The target was a phage protein from Enterobacterales, possibly a single domain of a larger chain. Its site was a largely helical surface with an adjoining loop, where aromatic and aliphatic side chains lay among charged ones.

Target sequence: MTQFDDYSEEEKAAIKAGLELKAKLRKEREDDDLKQVMSTECGRRFIWKTLSASGVFEVSFTSDPYVTSFNEGRRNKGLELFNDVMSVCPDLYLVMAEEAKEQENNQ

The starting design was a minibinder of 89 residues: PKKSYEEALKLLERQYNFFLKSVSPEYKKKFKEYYNKIREYIKKYDSGEISKEEAKKELEKLKESISGNIELAFAKALIQIAEKLFLSD

The predicted pose of the binder on its target:
């Protein structure tokens, strides 16, 4: 059985490139899944609720440094989702934002 | 159907104003500067001064120049929105 340390530098580079391709393909599938979620109205309502609840659309400053640090951590996680949505389907983000505005006006 | 240039600008400005409320006071000036640069490139494209591909390249350079600072995520978002509204195939 061949151990990894027995491979040449060229073989090690090829193994690394294969792992990177596999990760890229997994990312592409995950992006397609997000696009499908965003393609439905209920999916957009869910994502909007998640973004709003994580504090993405709020400034996270308070007088308490511990609360501020906690809110920043939660917000940073929400901003990761926000970045994914904007990277994958900015057009569907605009649909989602308009729907959220319309819902607020109808309350 | 495709949005007119004027309709697309109104949508971009609406998103800018919405995001501006979310940007901390320390970063508001820089966020506004990014928005002004986005508007400048879109105007140059609309006037024919630069091509669609040149505008895409400049907006991508602008997006890459934004640090990993989380407070500038909204500027990156505006660039992506602008690319979609004005520069999509």
């Amino acid at each position: 059985m061949t151990q990894f340390d027995d491979y040449s530098e060229e073989e090690k580079a090829a193994i690394k490139a294969g792992l990177e391709l596999k990760a890229k393909l997994r990312k592409e599938r995950e992006d397609d899944d997000l696009k499908q979620v965003m393609s439905t109205e209920c999916g957009r309502r869910f994502i909007w609720k998640t973004l709003s609840a994580s504090g993405v659309f709020e400034v996270s400053f308070t007088s308490d440094p511990y609360v501020t640090s906690f809110n920043e951590g939660r917000r940073n996680k929400g901003l990761e989702l926000f970045n994914d949505v904007m990277s994958v389907c900015p057009d569907l983000y605009l649909v989602m934002a308009e729907e959220a505005k319309e819902q607020e006006n109808n309350q | 159907p495709k949005k007119s240039y004027e309709e697309a600008l109104k949508l971009l400005e609406r998103q800018y104003n919405f995001f501006l409320k979310s940007v901390s006071p320390e970063y508001k000036k820089k966020f506004k500067e990014y928005y002004n640069k986005i508007r400048e490139y879109i105007k140059k494209y609309d006037s024919g001064e630069i091509s669609k591909e040149e505008a895409k390249k400049e907006l991508e350079k602008l997006k890459e120049s934004i640090s990993g600072n989380i407070e500038l995520a909204f500027a990156k978002a505006l660039i992506q929105i602008a690319e979609k509204l004005f520069l999509s195939d």

Its first and fourth helices supplied most of the contacts. Each variant altered the template, meaning the best binder design so far, and was compared with it. However plausible, all structures and binding effects here were computed, not measured.

Changing lysine 84 to tyrosine was predicted to be favorable for binding. In the fourth helix, the lysine had rested against the target's Pro90 and Asp91; the ring kept both and reached Leu94, perhaps covering more nonpolar surface. This variant became the template.

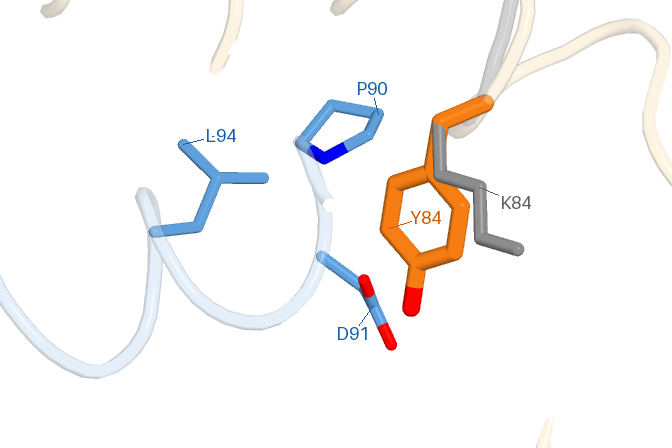
Lysine 84 to tyrosine beside Pro90, Asp91 and Leu94, with the old side chain gray, the new one orange and target residues blue. In every panel, a dashed line is a polar contact in that particular model; only those that persist from model to model count as bonds in the text.

With glutamine 15 to glutamate, glutamine 80 to asparagine and isoleucine 81 to leucine included, the binder was expected to outbind the template. In the first helix, Glu15 kept the hydrogen bond to the target's Tyr93 and now leaned on that residue too. Binder Asn80 and Leu81 stayed against the target's Met86, while binder Ala73 gained contact with Leu79 and a backbone hydrogen bond to Asn83. The changes were carried forward together, none earning separate credit.

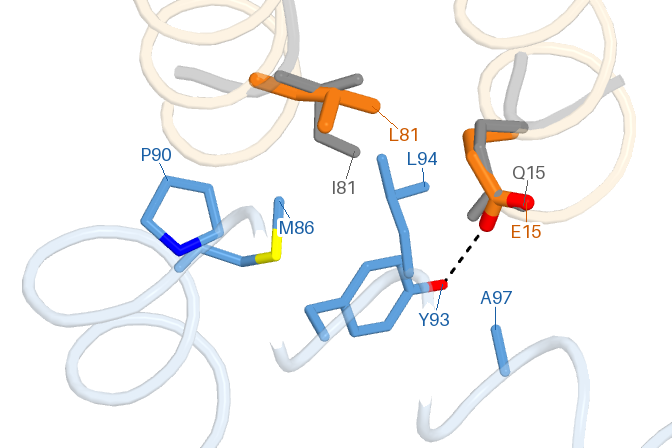
Isoleucine 81 to leucine and glutamine 15 to glutamate near the target's Met86, Tyr93 and Leu94.

Relative to the template, serine 22 to tyrosine made an equivalent binder in the prediction. This first-helix position lost its hydrogen bond to the target's Phe57 backbone but gained contact with Glu58, and its own backbone still bonded to Arg75. The template kept serine.

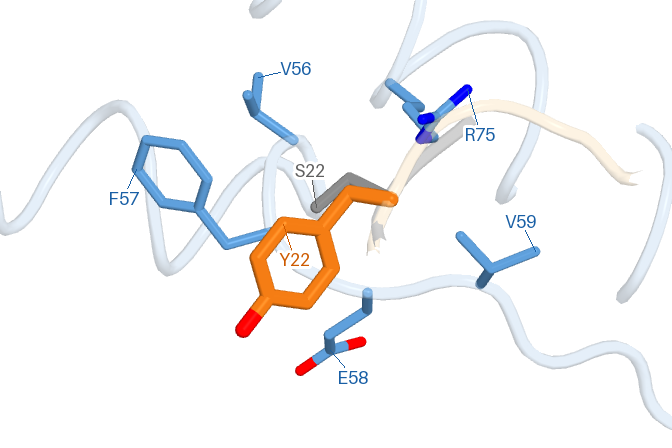
Serine 22 to tyrosine by the target's Phe57, Glu58 and Arg75.

Valine 23 to methionine was likely a wash for predicted binding and was not kept. The loop valine had no lasting target contact, and the longer methionine only grazed the target's Val59.

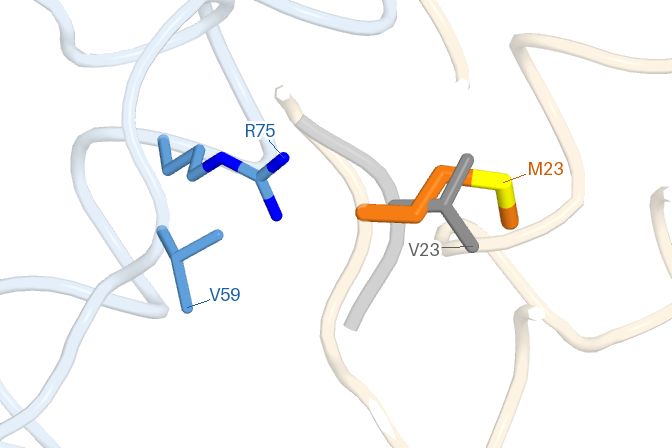
Valine 23 to methionine near the target's Val59 and Arg75.

With serine 22 to alanine, alanine 73 to phenylalanine and alanine 77 to glycine, the modelled binder appeared to bind just as tightly. Binder Ala22 gave up the hydrogen bond to the target's Phe57, Phe73 lay against the target's Leu79 and Asn83, and Gly77 largely withdrew from Phe82 and Met86. Gains and losses may have cancelled, and the template stood.

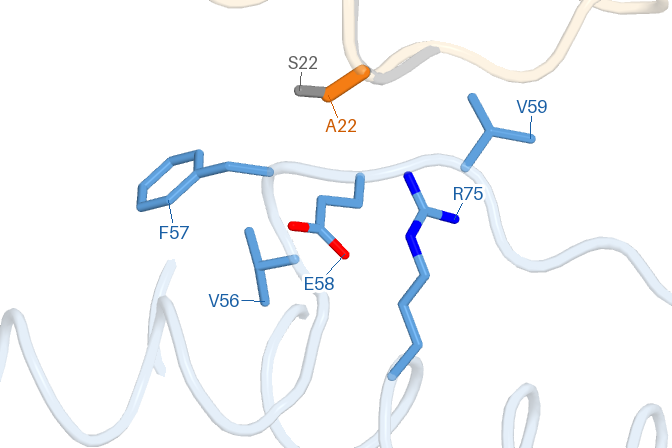
Serine 22 to alanine beside the target's Phe57 and Arg75.

Given lysine 10 to arginine, serine 22 to alanine, serine 24 to lysine and glutamate 71 to aspartate, the model expected improved binding. Binder Lys24, in a loop where serine had made no stable contact, formed a salt bridge with the target's Glu72. That was a plausible but untested cause: binder positions 10 and 71 stayed clear of the target, and Ala22 again shed a hydrogen bond. All four changes entered the template.

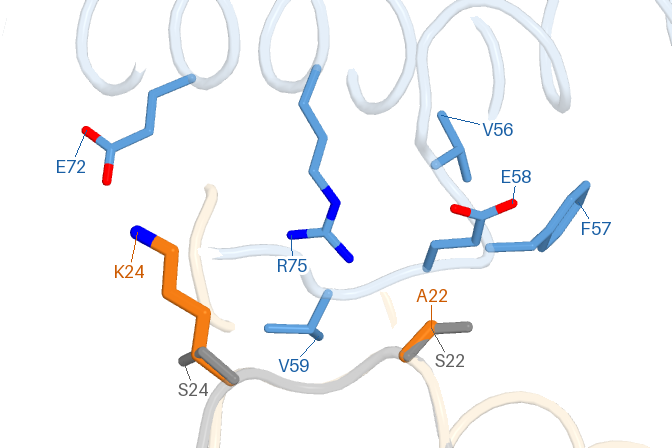
Serine 22 to alanine and serine 24 to lysine near the target's Phe57, Glu72 and Arg75.

Combining glutamate 15 to glutamine, phenylalanine 19 to aspartate, phenylalanine 74 to histidine and alanine 77 to arginine was predicted to be strongly unfavorable. The binder's phenylalanines had covered the target's Val56, Leu79, Phe82 and Tyr93, whereas their replacements made only glancing contacts. Polar groups probably suited this greasy patch poorly, and a hydrogen bond from binder Arg77 to the target's Asn83 did not rescue the variant.

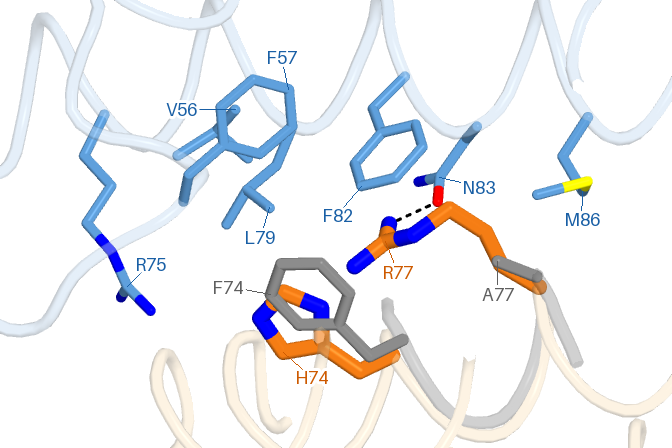
Alanine 77 to arginine and phenylalanine 74 to histidine among the target's Val56, Leu79, Phe82 and Asn83.

Carrying arginine 14 to lysine, phenylalanine 19 to tryptophan and alanine 77 to glycine, the binder was expected to track the template closely. Binder Lys14 preserved the salt bridge to the target's Glu98. Binder Trp19 added contact with Phe57 and Met86 and a hydrogen bond to Tyr93, possibly offsetting the packing lost with glycine. Nothing was adopted.

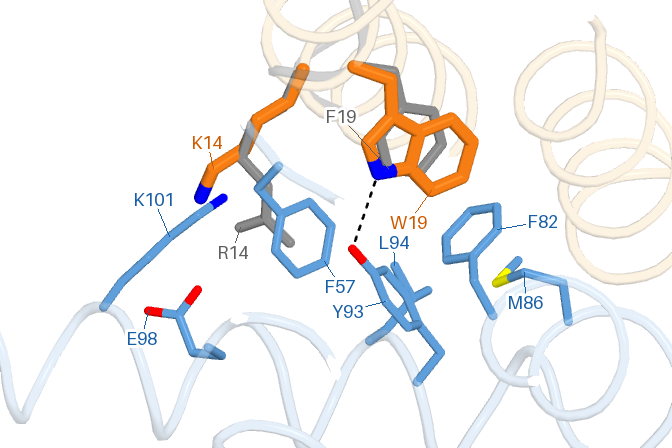
Phenylalanine 19 to tryptophan and arginine 14 to lysine near the target's Phe82, Tyr93 and Glu98.

Against the template, phenylalanine 18 to leucine gave a predicted equal. The first-helix ring had sat against the target's Trp48 and Phe57, and leucine held neither. The contacts did not explain this tolerance, and phenylalanine stayed.

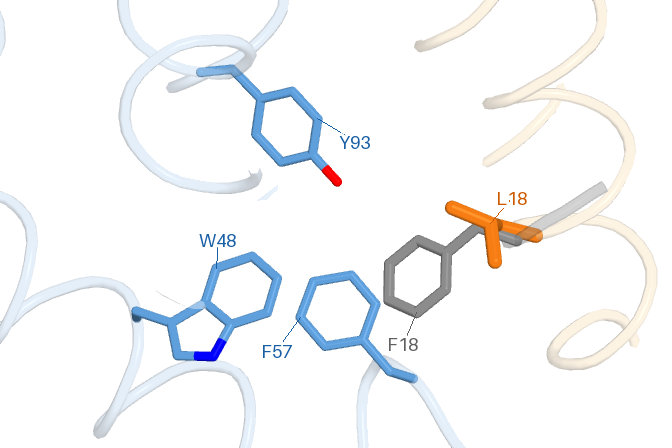
Phenylalanine 18 to leucine by the target's Trp48 and Phe57.

The combination of arginine 14 to tyrosine, phenylalanine 19 to leucine and proline 25 to methionine was likely a setback for predicted binding. Binder Tyr14 could not pair with the target's Glu98, Leu19 exchanged Tyr93 for Phe57, and Met25, in the second helix, lost proline's contact with the target's Phe61. Any of these could have mattered.

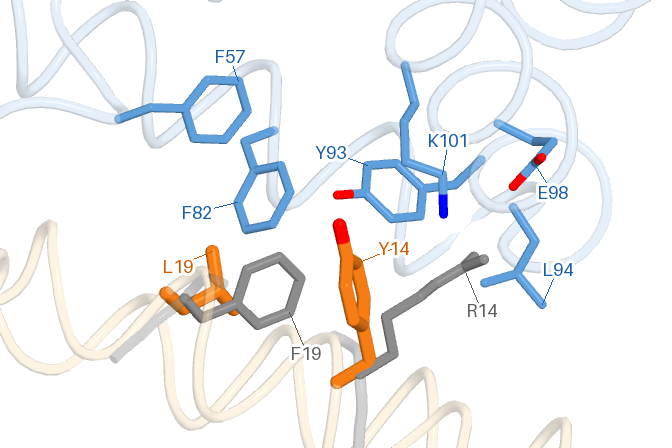
Phenylalanine 19 to leucine and arginine 14 to tyrosine near the target's Phe57, Tyr93 and Glu98.

With glutamate 15 to valine, isoleucine 70 to threonine and phenylalanine 74 to isoleucine, the modelled binder appeared to hold less tightly. Binder Val15 could not hydrogen-bond to the target's Tyr93. The loop residue Thr70 left the target's Asn76 and only brushed Leu79, while binder Ile74 no longer reached Val56. Smaller side chains apparently covered the site less well.

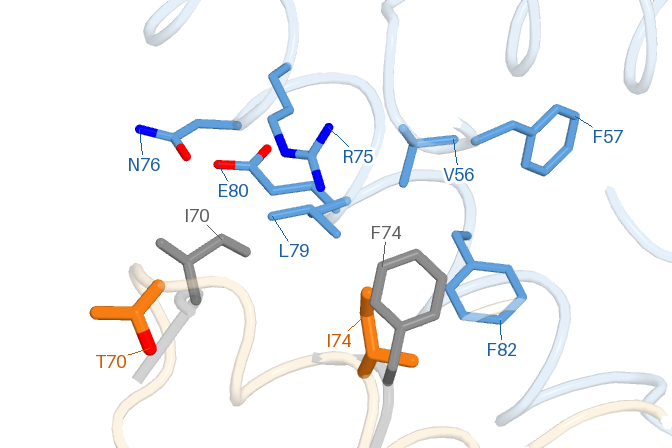
Phenylalanine 74 to isoleucine and isoleucine 70 to threonine by the target's Val56, Asn76 and Leu79.

Given lysine 56 to arginine, isoleucine 70 to leucine and tyrosine 84 to glutamate, expected binding was essentially unaltered. Binder position 56 stayed outside the interface, and Leu70 kept isoleucine's contacts while adding the target's Glu80. Binder Glu84 lost Leu94 and sat near the like-charged Asp91, but a new salt bridge from binder Glu15 to the target's Lys101 may have compensated. The template was retained.

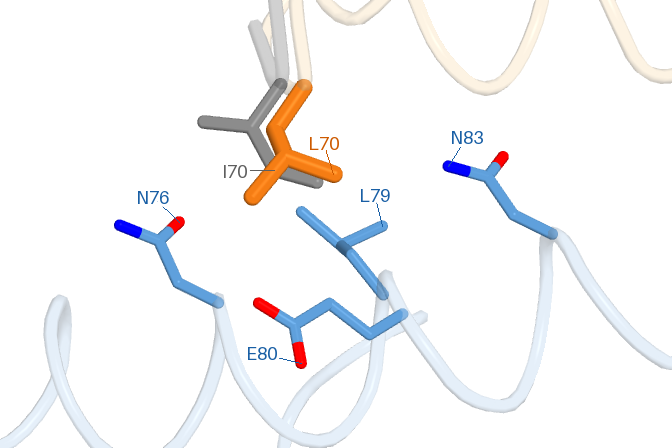
Isoleucine 70 to leucine beside the target's Asn76, Leu79 and Glu80.

Together, phenylalanine 18 to leucine, alanine 73 to glutamine, asparagine 80 to lysine and leucine 85 to isoleucine were computed to be highly unfavorable. Binder Gln73 lost contact with the target's Leu79 and the backbone bond to Asn83, although Lys80 gained the target's Ser87 and Ile85 settled against Leu94. Since binder Leu18 had been tolerated alone, the other changes or their combination were likelier causes; the contacts hardly explained so large a drop.

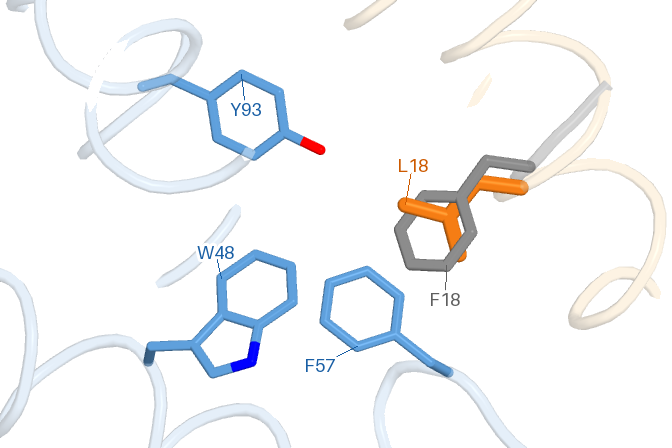
Phenylalanine 18 to leucine near the target's Trp48, Phe57 and Tyr93.

With isoleucine 70 to asparagine, asparagine 80 to glutamine and leucine 81 to aspartate in place, the binder was predicted to underperform the template. Binder Gln80 still met the target's Met86, but Asn70 only skimmed Asn76 and Leu79, and Asp81 scarcely met Met86 and Leu94. A carboxylate was probably a poor partner for those last two nonpolar side chains.

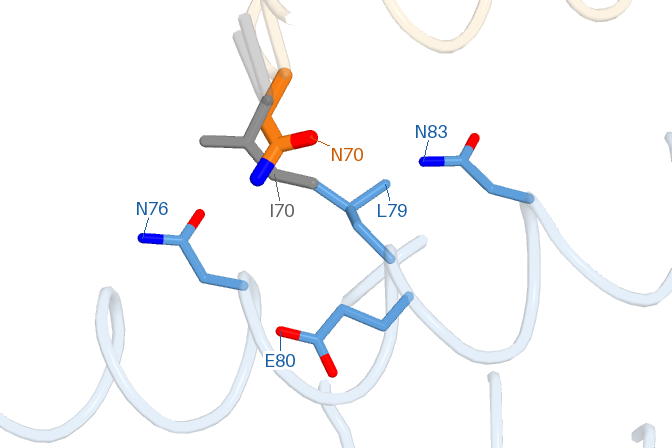
Isoleucine 70 to asparagine by the target's Asn76, Leu79 and Asn83.

Relative to the template, leucine 11 to phenylalanine, arginine 14 to leucine, alanine 22 to histidine and alanine 73 to glycine made a poorer predicted binder. Binder position 11 remained marginal, and His22 restored a hydrogen bond to the target's Phe57 backbone. However, binder Leu14 lost the Glu98 salt bridge and Gly73 lost Leu79 and the Asn83 bond, which may have outweighed it.

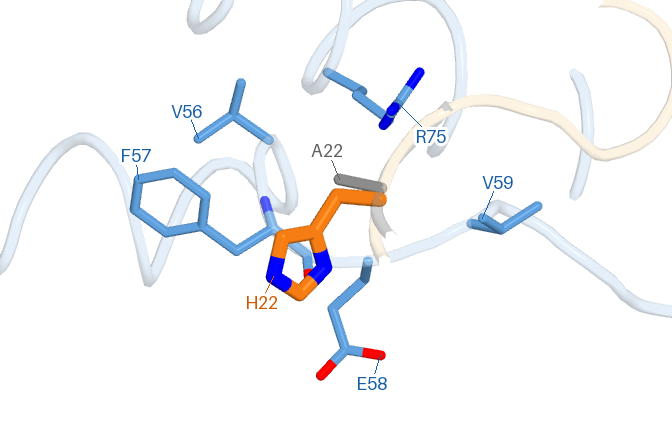
Alanine 22 to histidine beside the target's Phe57 and Arg75.

Arginine 14 to lysine, lysine 24 to proline and leucine 81 to glutamine were likely a step back in predicted binding. Binder Gln81 kept leucine's contacts and hydrogen-bonded to the target's Pro90 backbone. Yet the salt bridges to the target's Glu72 and Glu98 both vanished, as did binder Glu15's hold on Tyr93, plausibly accounting for the decline.

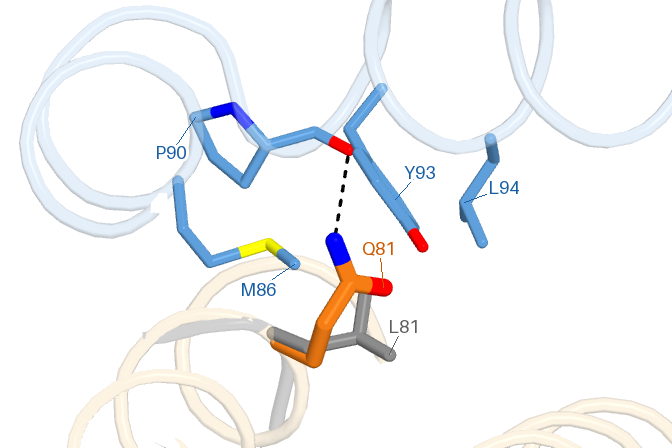
Leucine 81 to glutamine among the target's Met86, Pro90 and Leu94.

With lysine 76 to isoleucine, the modelled binder appeared to bind as tightly as before. Both side chains only grazed the target's Asn83 from the fourth helix, and the change was not kept.

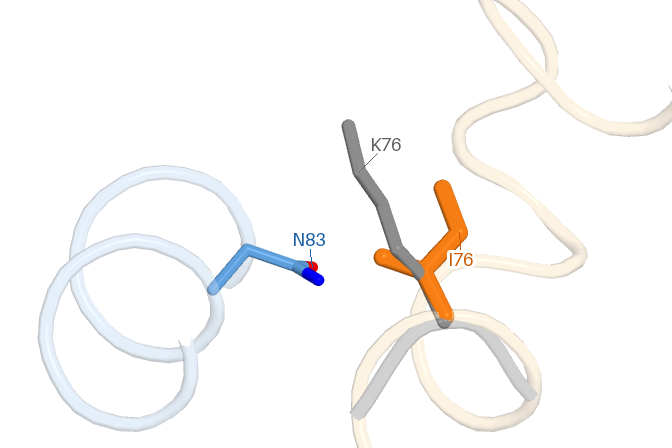
Lysine 76 to isoleucine near the target's Asn83.

The best design was the template established by the variant that introduced binder Lys24. It had a confidently modelled interface and was predicted to bind far better than the start: PKKSYEEALRLLEREYNFFLKAVKPEYKKKFKEYYNKIREYIKKYDSGEISKEEAKKELEKLKESISGNIDLAFAKALINLAEYLFLSD

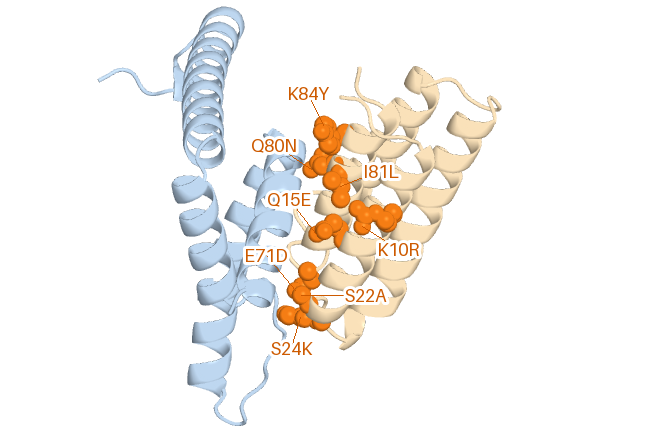
The final complex, with the target pale blue, the binder pale orange and side chains differing from the start as orange spheres.

The predictions favored a nonpolar core with polar partners around it, though most evidence came from grouped changes. On the binder, they favored aromatics at 19 and 74 over the target's Phe82, and branched hydrophobic residues at 70, against Leu79, and 81, against Met86 and Leu94. Tyrosine at binder position 84 was the only change to help alone, although it was not indispensable. At the edges, they favored arginine at 14 for the target's Glu98, lysine at 24 for Glu72, and a hydrogen-bonding residue at 15 for Tyr93. Binder positions 18, 22, 23 and 76 tolerated substitution. The predictions argued against polar or charged replacements in the core and against giving up the salt bridges, and an added hydrogen bond did not make up for such losses.